Mutating an antibody Fv against a Streptomycetaceae Big-1 domain-containing protein

The target is a Big-1 domain-containing protein from Streptomycetaceae: MTSDKKPVQLTARTVSGHVVANAPISGDFEATLTDTDGKPIVGRQITFYSTASGQRVGSATTDQSGIAKLNSGSKILDPVIVASTLTTGCEARFEGDDEYQAASAHAGTAVGV

The starting Fv, with heavy (H:) and light (L:) chains each numbered sequentially: VH: QVQLVQSGAEVKKPGSSVKVSCKASGYSILIDYIHWVRQAPGQGLEWMGWILPYDGNTQYNEKFKGRVTITADKSTSTAYMELSSLRSEDTAVYYCARRHDEVLYWGQGTTVTVSS VL: DIQMTQSPSSLSASVGDRVTITCKASQNISNVLAWYQQKPGKAPKSLISSASTLQSGVPSRFSGSGSGTDFTLTISSLQPEDFATYFCQQQVLLPQTFGQGTKVEIK

Computed backbone of the complex, before any changes:
Amino acid sequence: MTSDKKPVQLTARTVSGHVVANAPISGDFEATLTDTDGKPIVGRQITFYSTASGQRVGSATTDQSGIAKLNSGSKILDPVIVASTLTTGCEARFEGDDEYQAASAHAGTAVGV
Amino acid sequence: QVQLVQSGAEVKKPGSSVKVSCKASGYSILIDYIHWVRQAPGQGLEWMGWILPYDGNTQYNEKFKGRVTITADKSTSTAYMELSSLRSEDTAVYYCARRHDEVLYWGQGTTVTVSS
Amino acid sequence: DIQMTQSPSSLSASVGDRVTITCKASQNISNVLAWYQQKPGKAPKSLISSASTLQSGVPSRFSGSGSGTDFTLTISSLQPEDFATYFCQQQVLLPQTFGQGTKVEIK
Repeated sequence: MTSDKKPVQLTARTVSGHVVANAPISGDFEATLTDTDGKPIVGRQITFYSTASGQRVGSATTDQSGIAKLNSGSKILDPVIVASTLTTGCEARFEGDDEYQAASAHAGTAVGV
Repeated sequence: QVQLVQSGAEVKKPGSSVKVSCKASGYSILIDYIHWVRQAPGQGLEWMGWILPYDGNTQYNEKFKGRVTITADKSTSTAYMELSSLRSEDTAVYYCARRHDEVLYWGQGTTVTVSS
Repeated sequence: DIQMTQSPSSLSASVGDRVTITCKASQNISNVLAWYQQKPGKAPKSLISSASTLQSGVPSRFSGSGSGTDFTLTISSLQPEDFATYFCQQQVLLPQTFGQGTKVEIK
């Protein structure tokens, strides 16, 4: 690697409700962005994607703890895509910037039927 | 622009295994899911599974569970698919595909022929 | 598993014809559907994602529509290079599944 940019650590998880037939689905998508020493990286955009389709679910900015949270309960988010993402997996992506390298992470499936 | 180059055609006997490689060039594949899809002669496409090379996350089509293993070597930007206990029905072209955003970019395919 | 059913299985058409291919999902997949073109001996090529989003480098004569369970690929004026097999794919649940294909042949 010839990049002068610093490596990062990115993790992702879902805080999900149950996936049920014909019912609204709710849950949160979270990512944590830190440097290699575990220090939070603040003010950076994280974009969440459905693992199954690669479709963008939404984005959020890391807070003082390095955590970006996307609330899936919004009427703006398509419930079929949210359900797909919660059941097949979520990918969080940090595109990098002038200081930090890009990274991605997945959150595993969590299913309540 | 990422290009995927797969290993060459193989002829196998029933009961053996095959391991197909898929090497990315142009960009690192570490942050993109790599899919494996096969196509039997004159047939449609059948999804086999995927891997995220960055952390080794995998998912498999249950049809192949126990017979398929998908791996990646981050240092060489290469993904692998190994299919064991081969049968004549496994004769197919095997594709790797990189998902970037919503789009699959496909390797050239690897023909695997299983015959006695 | 989500079953994807294409119609027709094959069709014959002339250069300049409007061609319509349909894809039906066994359950609601929202707009999470892709279309591919495949020529003999070649890997599939992505045409459309999210039911209607045309991919870079794909001619504007291709279009996609639909949501839920019923989807359509349209070629507004068929060209010689469009004679191929077309597949739809649902990307909403695992295993991801493809339609059986529609072969478009020259009349």

All structures and binding changes here are computed predictions, not measurements.

Step 1. The binder gets glycine in place of H:Asn57, histidine in place of L:Ile29 and arginine in place of L:Ser50. H:Asn57 has no stable contact, L:Ile29 grazes target Val80, and L:Ser50 hydrogen-bonds to target Gln55. The modelled interface deteriorates sharply, and no reliable binding mode emerges. Arginine may crowd Gln55, but the three mutations cannot be separated.

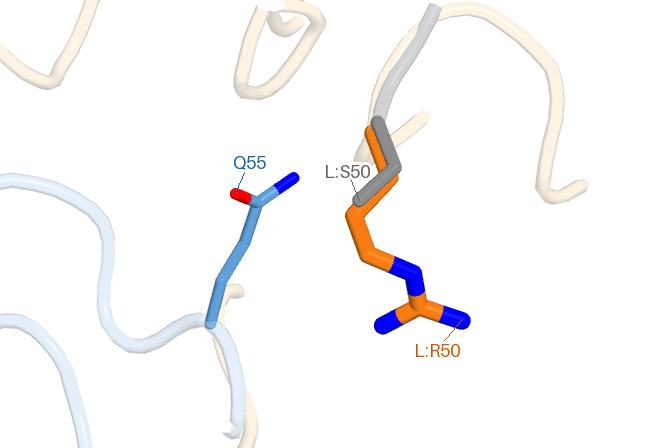
Arginine in place of L:Ser50 near target Gln55, overlaid on the earlier pose, with the old side chain gray, the new orange and the target blue. In every panel, a dashed line is a polar contact in that particular model; the description keeps to bonds found in a majority of the models.

Step 2. In CDR-H2, histidine goes in place of H:Tyr54 and glycine in place of H:Asp55, neither of which consistently touches the target. The modelled interface improves, making this the incumbent. The new residues have no lasting contacts either, so contacts do not explain the gain.

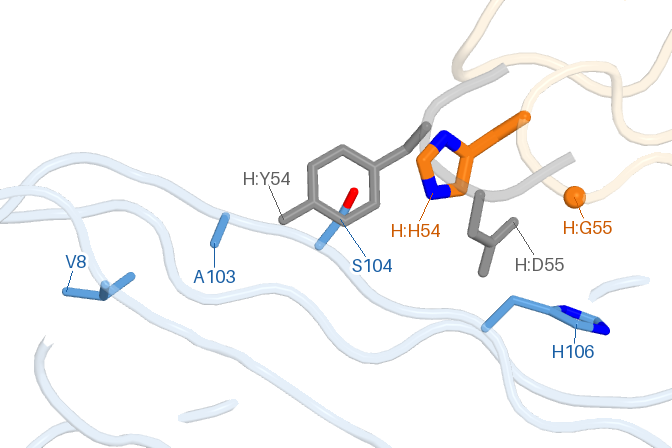
Histidine in place of H:Tyr54 and glycine in place of H:Asp55, with target Val8, Ala103, Ser104 and His106.

Step 3. This step puts asparagine in place of H:Asp101, asparagine in place of L:Ser30 and aspartate in place of L:Ser50. H:Asp101 salt-bridges target Arg93, L:Ser30 hydrogen-bonds to target Asp78 and rests against Val80, and L:Ser50 bonds to Gln55. The modelled interface deteriorates. Both light-chain positions keep their hydrogen bonds, while H:Asn101 makes only a neutral one to Arg93. Losing that charge may matter, although H:Asp32 picks up a salt bridge to the same arginine.

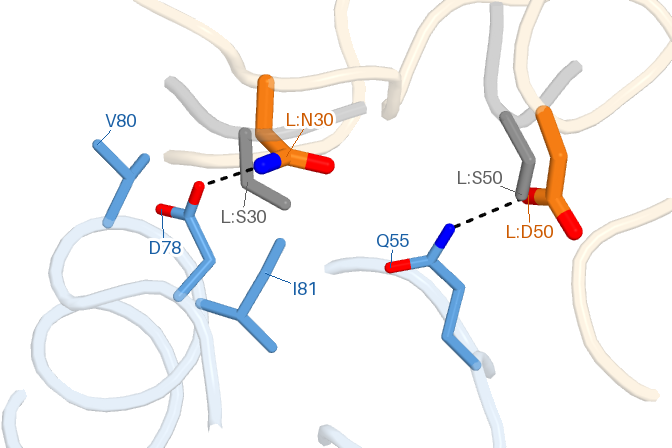
Asparagine in place of L:Ser30 and aspartate in place of L:Ser50, with target Gln55, Asp78, Val80 and Ile81.

Step 4. Methionine alone goes in place of L:Ser30, the partner of target Asp78 and Val80. A large deterioration of the modelled interface follows. Methionine lies against target Val80 and Ser84 but makes no bond to Asp78, suggesting that nonpolar bulk cannot substitute for a hydrogen-bond donor here.

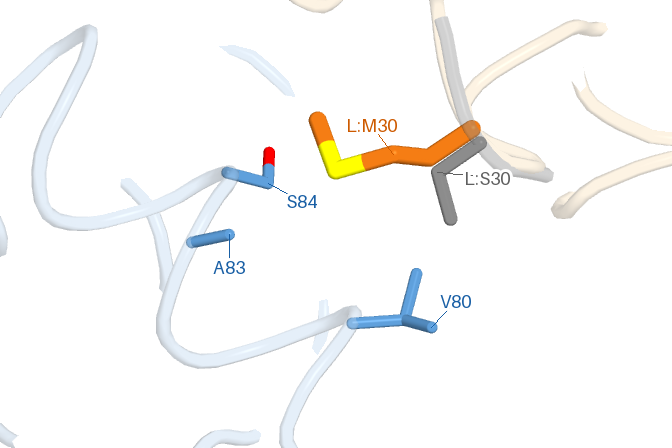
Methionine in place of L:Ser30, with target Val80, Ala83 and Ser84 and the old binder overlaid on the new pose.

Step 5. Next come glutamate in place of L:Asn28, which skims target Val80, and glutamine in place of L:Ser50, which bonds to Gln55. The modelled interface deteriorates. Glutamate remains peripheral, while glutamine touches Gln55 without the hydrogen bond, perhaps because it is too long to align its amide.

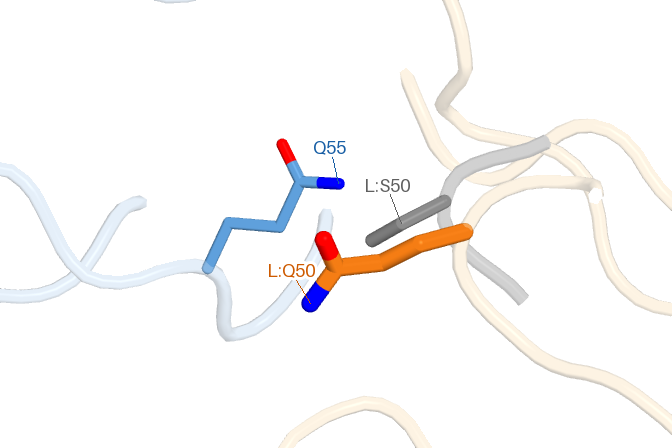
Glutamine in place of L:Ser50, with target Gln55.

Step 6. Leucine goes in place of L:Asn31, another hydrogen-bond partner of target Gln55. The modelled interface deteriorates. Leucine finds no steady partner, L:Ser50 loses its Gln55 bond, and L:Val32 leaves Gln55 and Ile81. The asparagine's amide probably helps hold this cluster together.

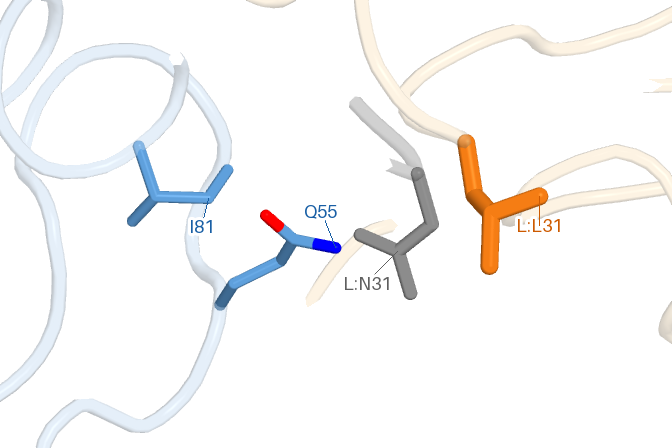
Leucine in place of L:Asn31, with target Gln55 and Ile81.

Step 7. The mutations are glycine in place of L:Ser30, glutamine in place of L:Asn31 and lysine in place of L:Leu94. The first two original residues bond to target Asp78 and Gln55, and the leucine sits against Thr88. Here the modelled interface deteriorates badly. Both bonds vanish and lysine settles on nothing, so three lost anchors plausibly share the blame.

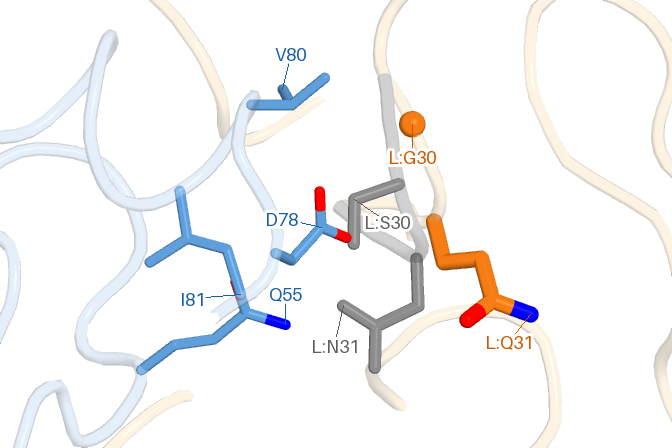
Glycine in place of L:Ser30 and glutamine in place of L:Asn31, with target Gln55, Asp78, Val80 and Ile81.

Step 8. Aspartate returns in place of H:Gly55, with tyrosine in place of L:Gln91 and phenylalanine in place of L:Leu94. The glycine has no regular partner, L:Gln91 touches target Ser53, and L:Leu94 touches Thr88. The modelled interface improves, and all three mutations join the incumbent. H:Asp55 bonds to the backbone of target His106, L:Tyr91 adds a backbone-to-backbone bond with Ser53, and L:Phe94 covers Thr51, Ala52 and Thr88. The rings may seat CDR-L3 more snugly against this target loop, though no mutation is tested alone.

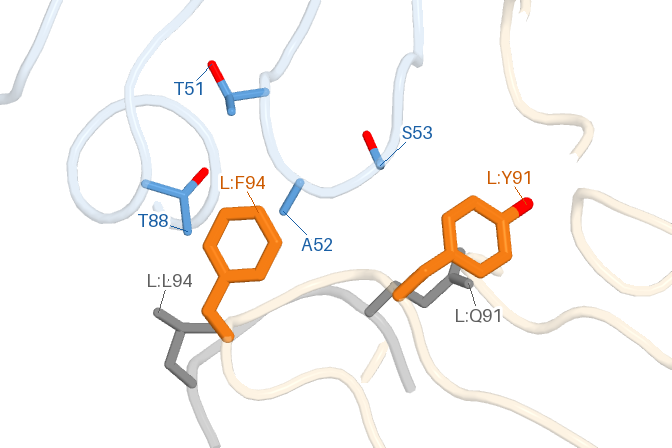
Tyrosine in place of L:Gln91 and phenylalanine in place of L:Leu94, with target Thr51, Ala52, Ser53 and Thr88.

Step 9. This variant has lysine in place of H:Tyr27, glycine in place of L:Asn31 and tryptophan in place of L:Phe94. H:Tyr27 lacks a stable contact, L:Asn31 bonds to target Gln55, and L:Phe94 covers Thr51, Ala52 and Thr88. The modelled interface deteriorates. Tryptophan keeps those three partners and lysine gains none. Likelier causes are glycine's missing Gln55 bond and H:Ile31 losing contacts with target Ala102, Ala103 and Ser104.

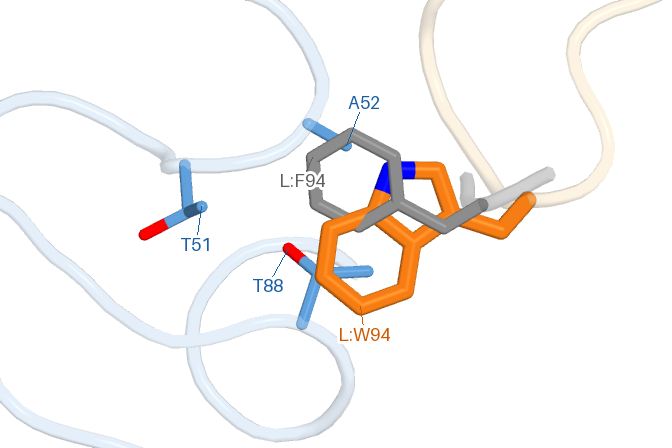
Tryptophan in place of L:Phe94, with target Thr51, Ala52 and Thr88.

Step 10. Glycine goes in place of H:Arg99, aspartate in place of L:Asn31 and leucine in place of L:Val32. The arginine bonds to the backbone of target Thr51, touches Gly54 and salt-bridges Glu91; L:Asn31 bonds to Gln55, and L:Val32 touches Ser53. The modelled interface deteriorates severely, leaving the binder's placement uncertain. Removing such a well-connected arginine is the leading suspect.

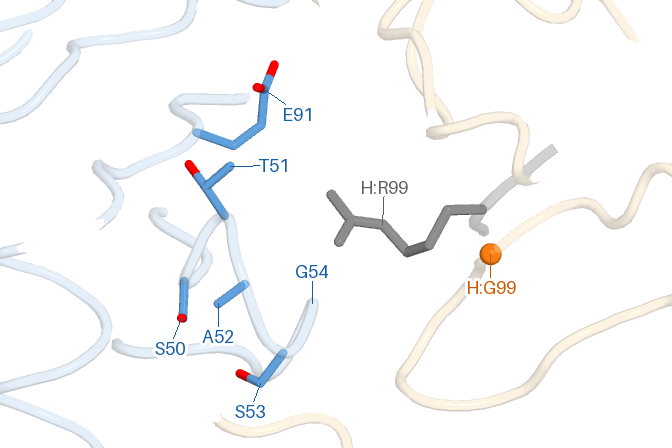
Glycine in place of H:Arg99, with target Ser50 through Gly54 and Glu91.

Step 11. The only mutation is asparagine in place of H:Glu102, which lies against target Gly54 and Gln55 and hydrogen-bonds to the latter. The modelled interface deteriorates steeply. Asparagine keeps the bond but loses the packing, and H:Ile31 loses contacts along target Ala102 to Ser104. Glutamate's reach or charge apparently matters beyond that one bond.

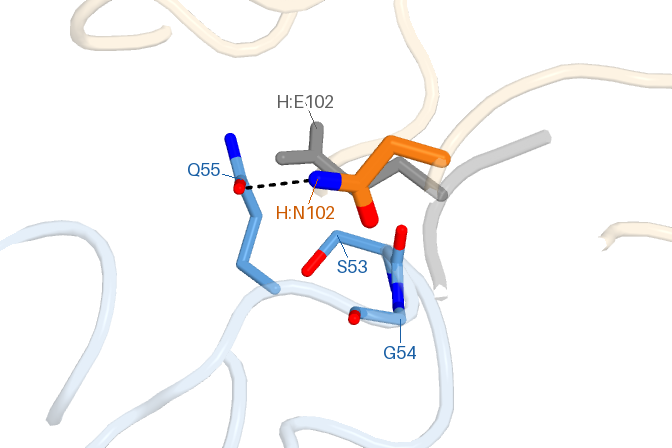
Asparagine in place of H:Glu102, with target Ser53, Gly54 and Gln55.

Step 12. Threonine goes in place of H:Asp32, tyrosine in place of L:Leu93 and leucine in place of L:Phe94. The originals respectively salt-bridge target Arg93, touch Ser84, and cover Thr51, Ala52 and Thr88. The modelled interface deteriorates greatly. The binder docks differently, with threonine brushing target Asp37, leucine brushing Gln9 and Thr11, and tyrosine unengaged. Giving up anchors on both chains probably destabilizes the earlier pose.

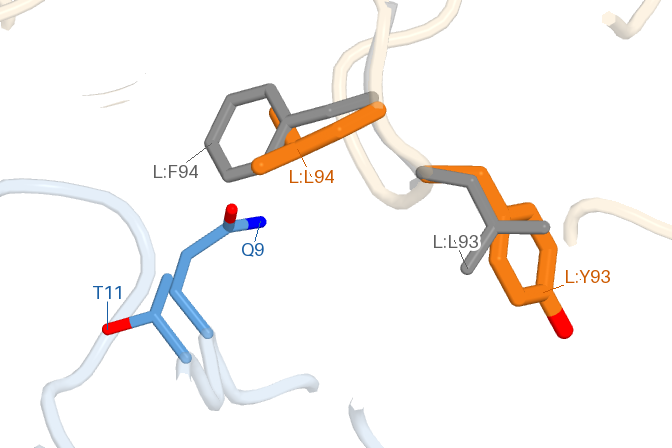
Leucine in place of L:Phe94 and tyrosine in place of L:Leu93, with target Gln9 and Thr11 and the old binder overlaid on the new pose.

Step 13. Lysine goes in place of L:Val32, which touches target Ser53. With this single mutation the modelled interface improves, giving a new incumbent. Lysine lies along target Ser53, Gln55 and Ile81 and hydrogen-bonds to Gln55. Its long stem and polar tip seem to suit this mixed surface, even though L:Asn31 and H:Glu102 lose their Gln55 bonds and H:Arg99 its Thr51 bond.

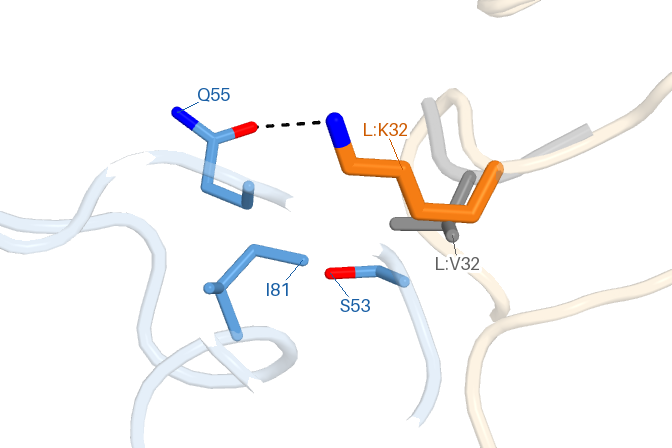
Lysine in place of L:Val32, with target Ser53, Gln55 and Ile81.

Step 14. This step combines methionine in place of H:Leu52, tyrosine in place of H:Asp101 and asparagine in place of L:Ser30. H:Leu52 rests on target Ser104 to His106, H:Asp101 now only grazes Ser53, Gly54 and Arg93, and L:Ser30 engages Asp78 and Val80. The modelled interface improves, and the incumbent takes all three. Methionine keeps leucine's partners, tyrosine lies against target Tyr49 and Arg93 and bonds to Glu95, and asparagine keeps serine's contacts while adding Ile81. H:His54 also shifts from target Ser104 to Leu10. Tyrosine's new contacts are a plausible driver, but its effect is not isolated.

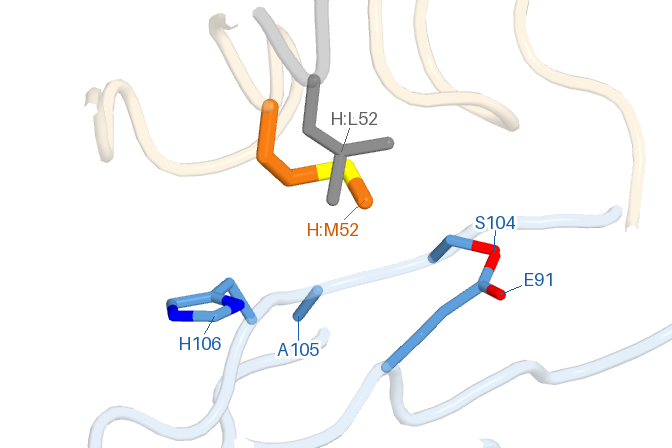
Methionine in place of H:Leu52, with target Glu91, Ser104, Ala105 and His106.

Step 15. Asparagine goes in place of H:Asp32, which salt-bridges target Arg93 near the like-charged Glu91, and tryptophan in place of H:Glu102, which touches Gly54. The modelled interface deteriorates drastically, with no dependable docking. Any relief from repulsion is perhaps outweighed by losing the salt bridge or forcing a bulky ring against the loop.

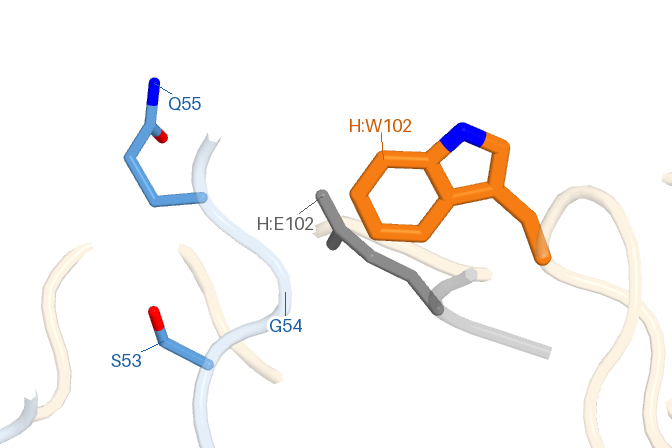
Tryptophan in place of H:Glu102, overlaid on the earlier pose, with target Ser53, Gly54 and Gln55.

Step 16. The binder gets arginine in place of H:Leu30, phenylalanine in place of L:Tyr91 and asparagine in place of L:Phe94. H:Leu30 skims target Ala103 and Ser104, L:Tyr91 holds Ser53, and L:Phe94 covers Thr51, Ala52 and Thr88. The modelled interface deteriorates heavily, and no trustworthy pose remains. Phenylalanine could still make tyrosine's backbone bond, so the small polar residue replacing L:Phe94 seems a likelier cause.

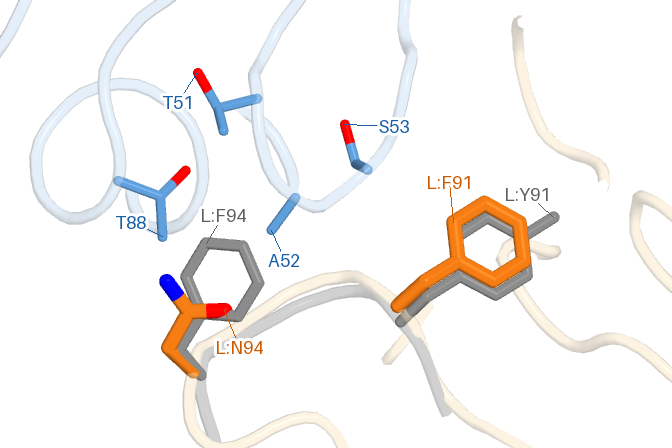
Asparagine in place of L:Phe94 and phenylalanine in place of L:Tyr91, overlaid on the earlier pose, with target Thr51, Ala52, Ser53 and Thr88.

The best design is the step 14 incumbent, whose confidently modelled interface is far better than the starting one. It carries H:Met52, H:His54, H:Tyr101, L:Asn30, L:Lys32, L:Tyr91 and L:Phe94: VH: QVQLVQSGAEVKKPGSSVKVSCKASGYSILIDYIHWVRQAPGQGLEWMGWIMPHDGNTQYNEKFKGRVTITADKSTSTAYMELSSLRSEDTAVYYCARRHYEVLYWGQGTTVTVSS VL: DIQMTQSPSSLSASVGDRVTITCKASQNINNKLAWYQQKPGKAPKSLISSASTLQSGVPSRFSGSGSGTDFTLTISSLQPEDFATYFCQQYVLFPQTFGQGTKVEIK

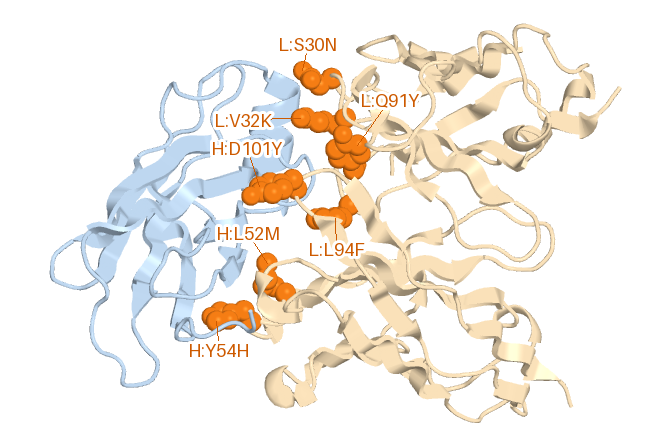
The final complex, with the target pale blue, the binder pale orange and side chains that differ from the start as orange spheres.

On the light chain, the predictions favor aromatic L:Tyr91 and L:Phe94 against target Thr51 to Ser53 and Thr88. They also favor a small hydrogen-bond donor such as L:Asn30 facing target Asp78, and polar L:Asn31, L:Ser50 and L:Lys32 around Gln55. Only the lysine's gain is shown in isolation.

On the heavy chain, they favor charged H:Arg99 and H:Glu102 against the target's Thr51 to Gly54 loop, acidic H:Asp32 and aromatic H:Tyr101 at Arg93, and hydrophobic H:Met52 along Ser104 to His106. The clearest things to avoid are nonpolar replacements at light-chain positions 30 and 31 and a shorter, neutral residue in place of H:Glu102. Combined mutations also argue against removing H:Arg99 or H:Asp32, or making L:Phe94 polar.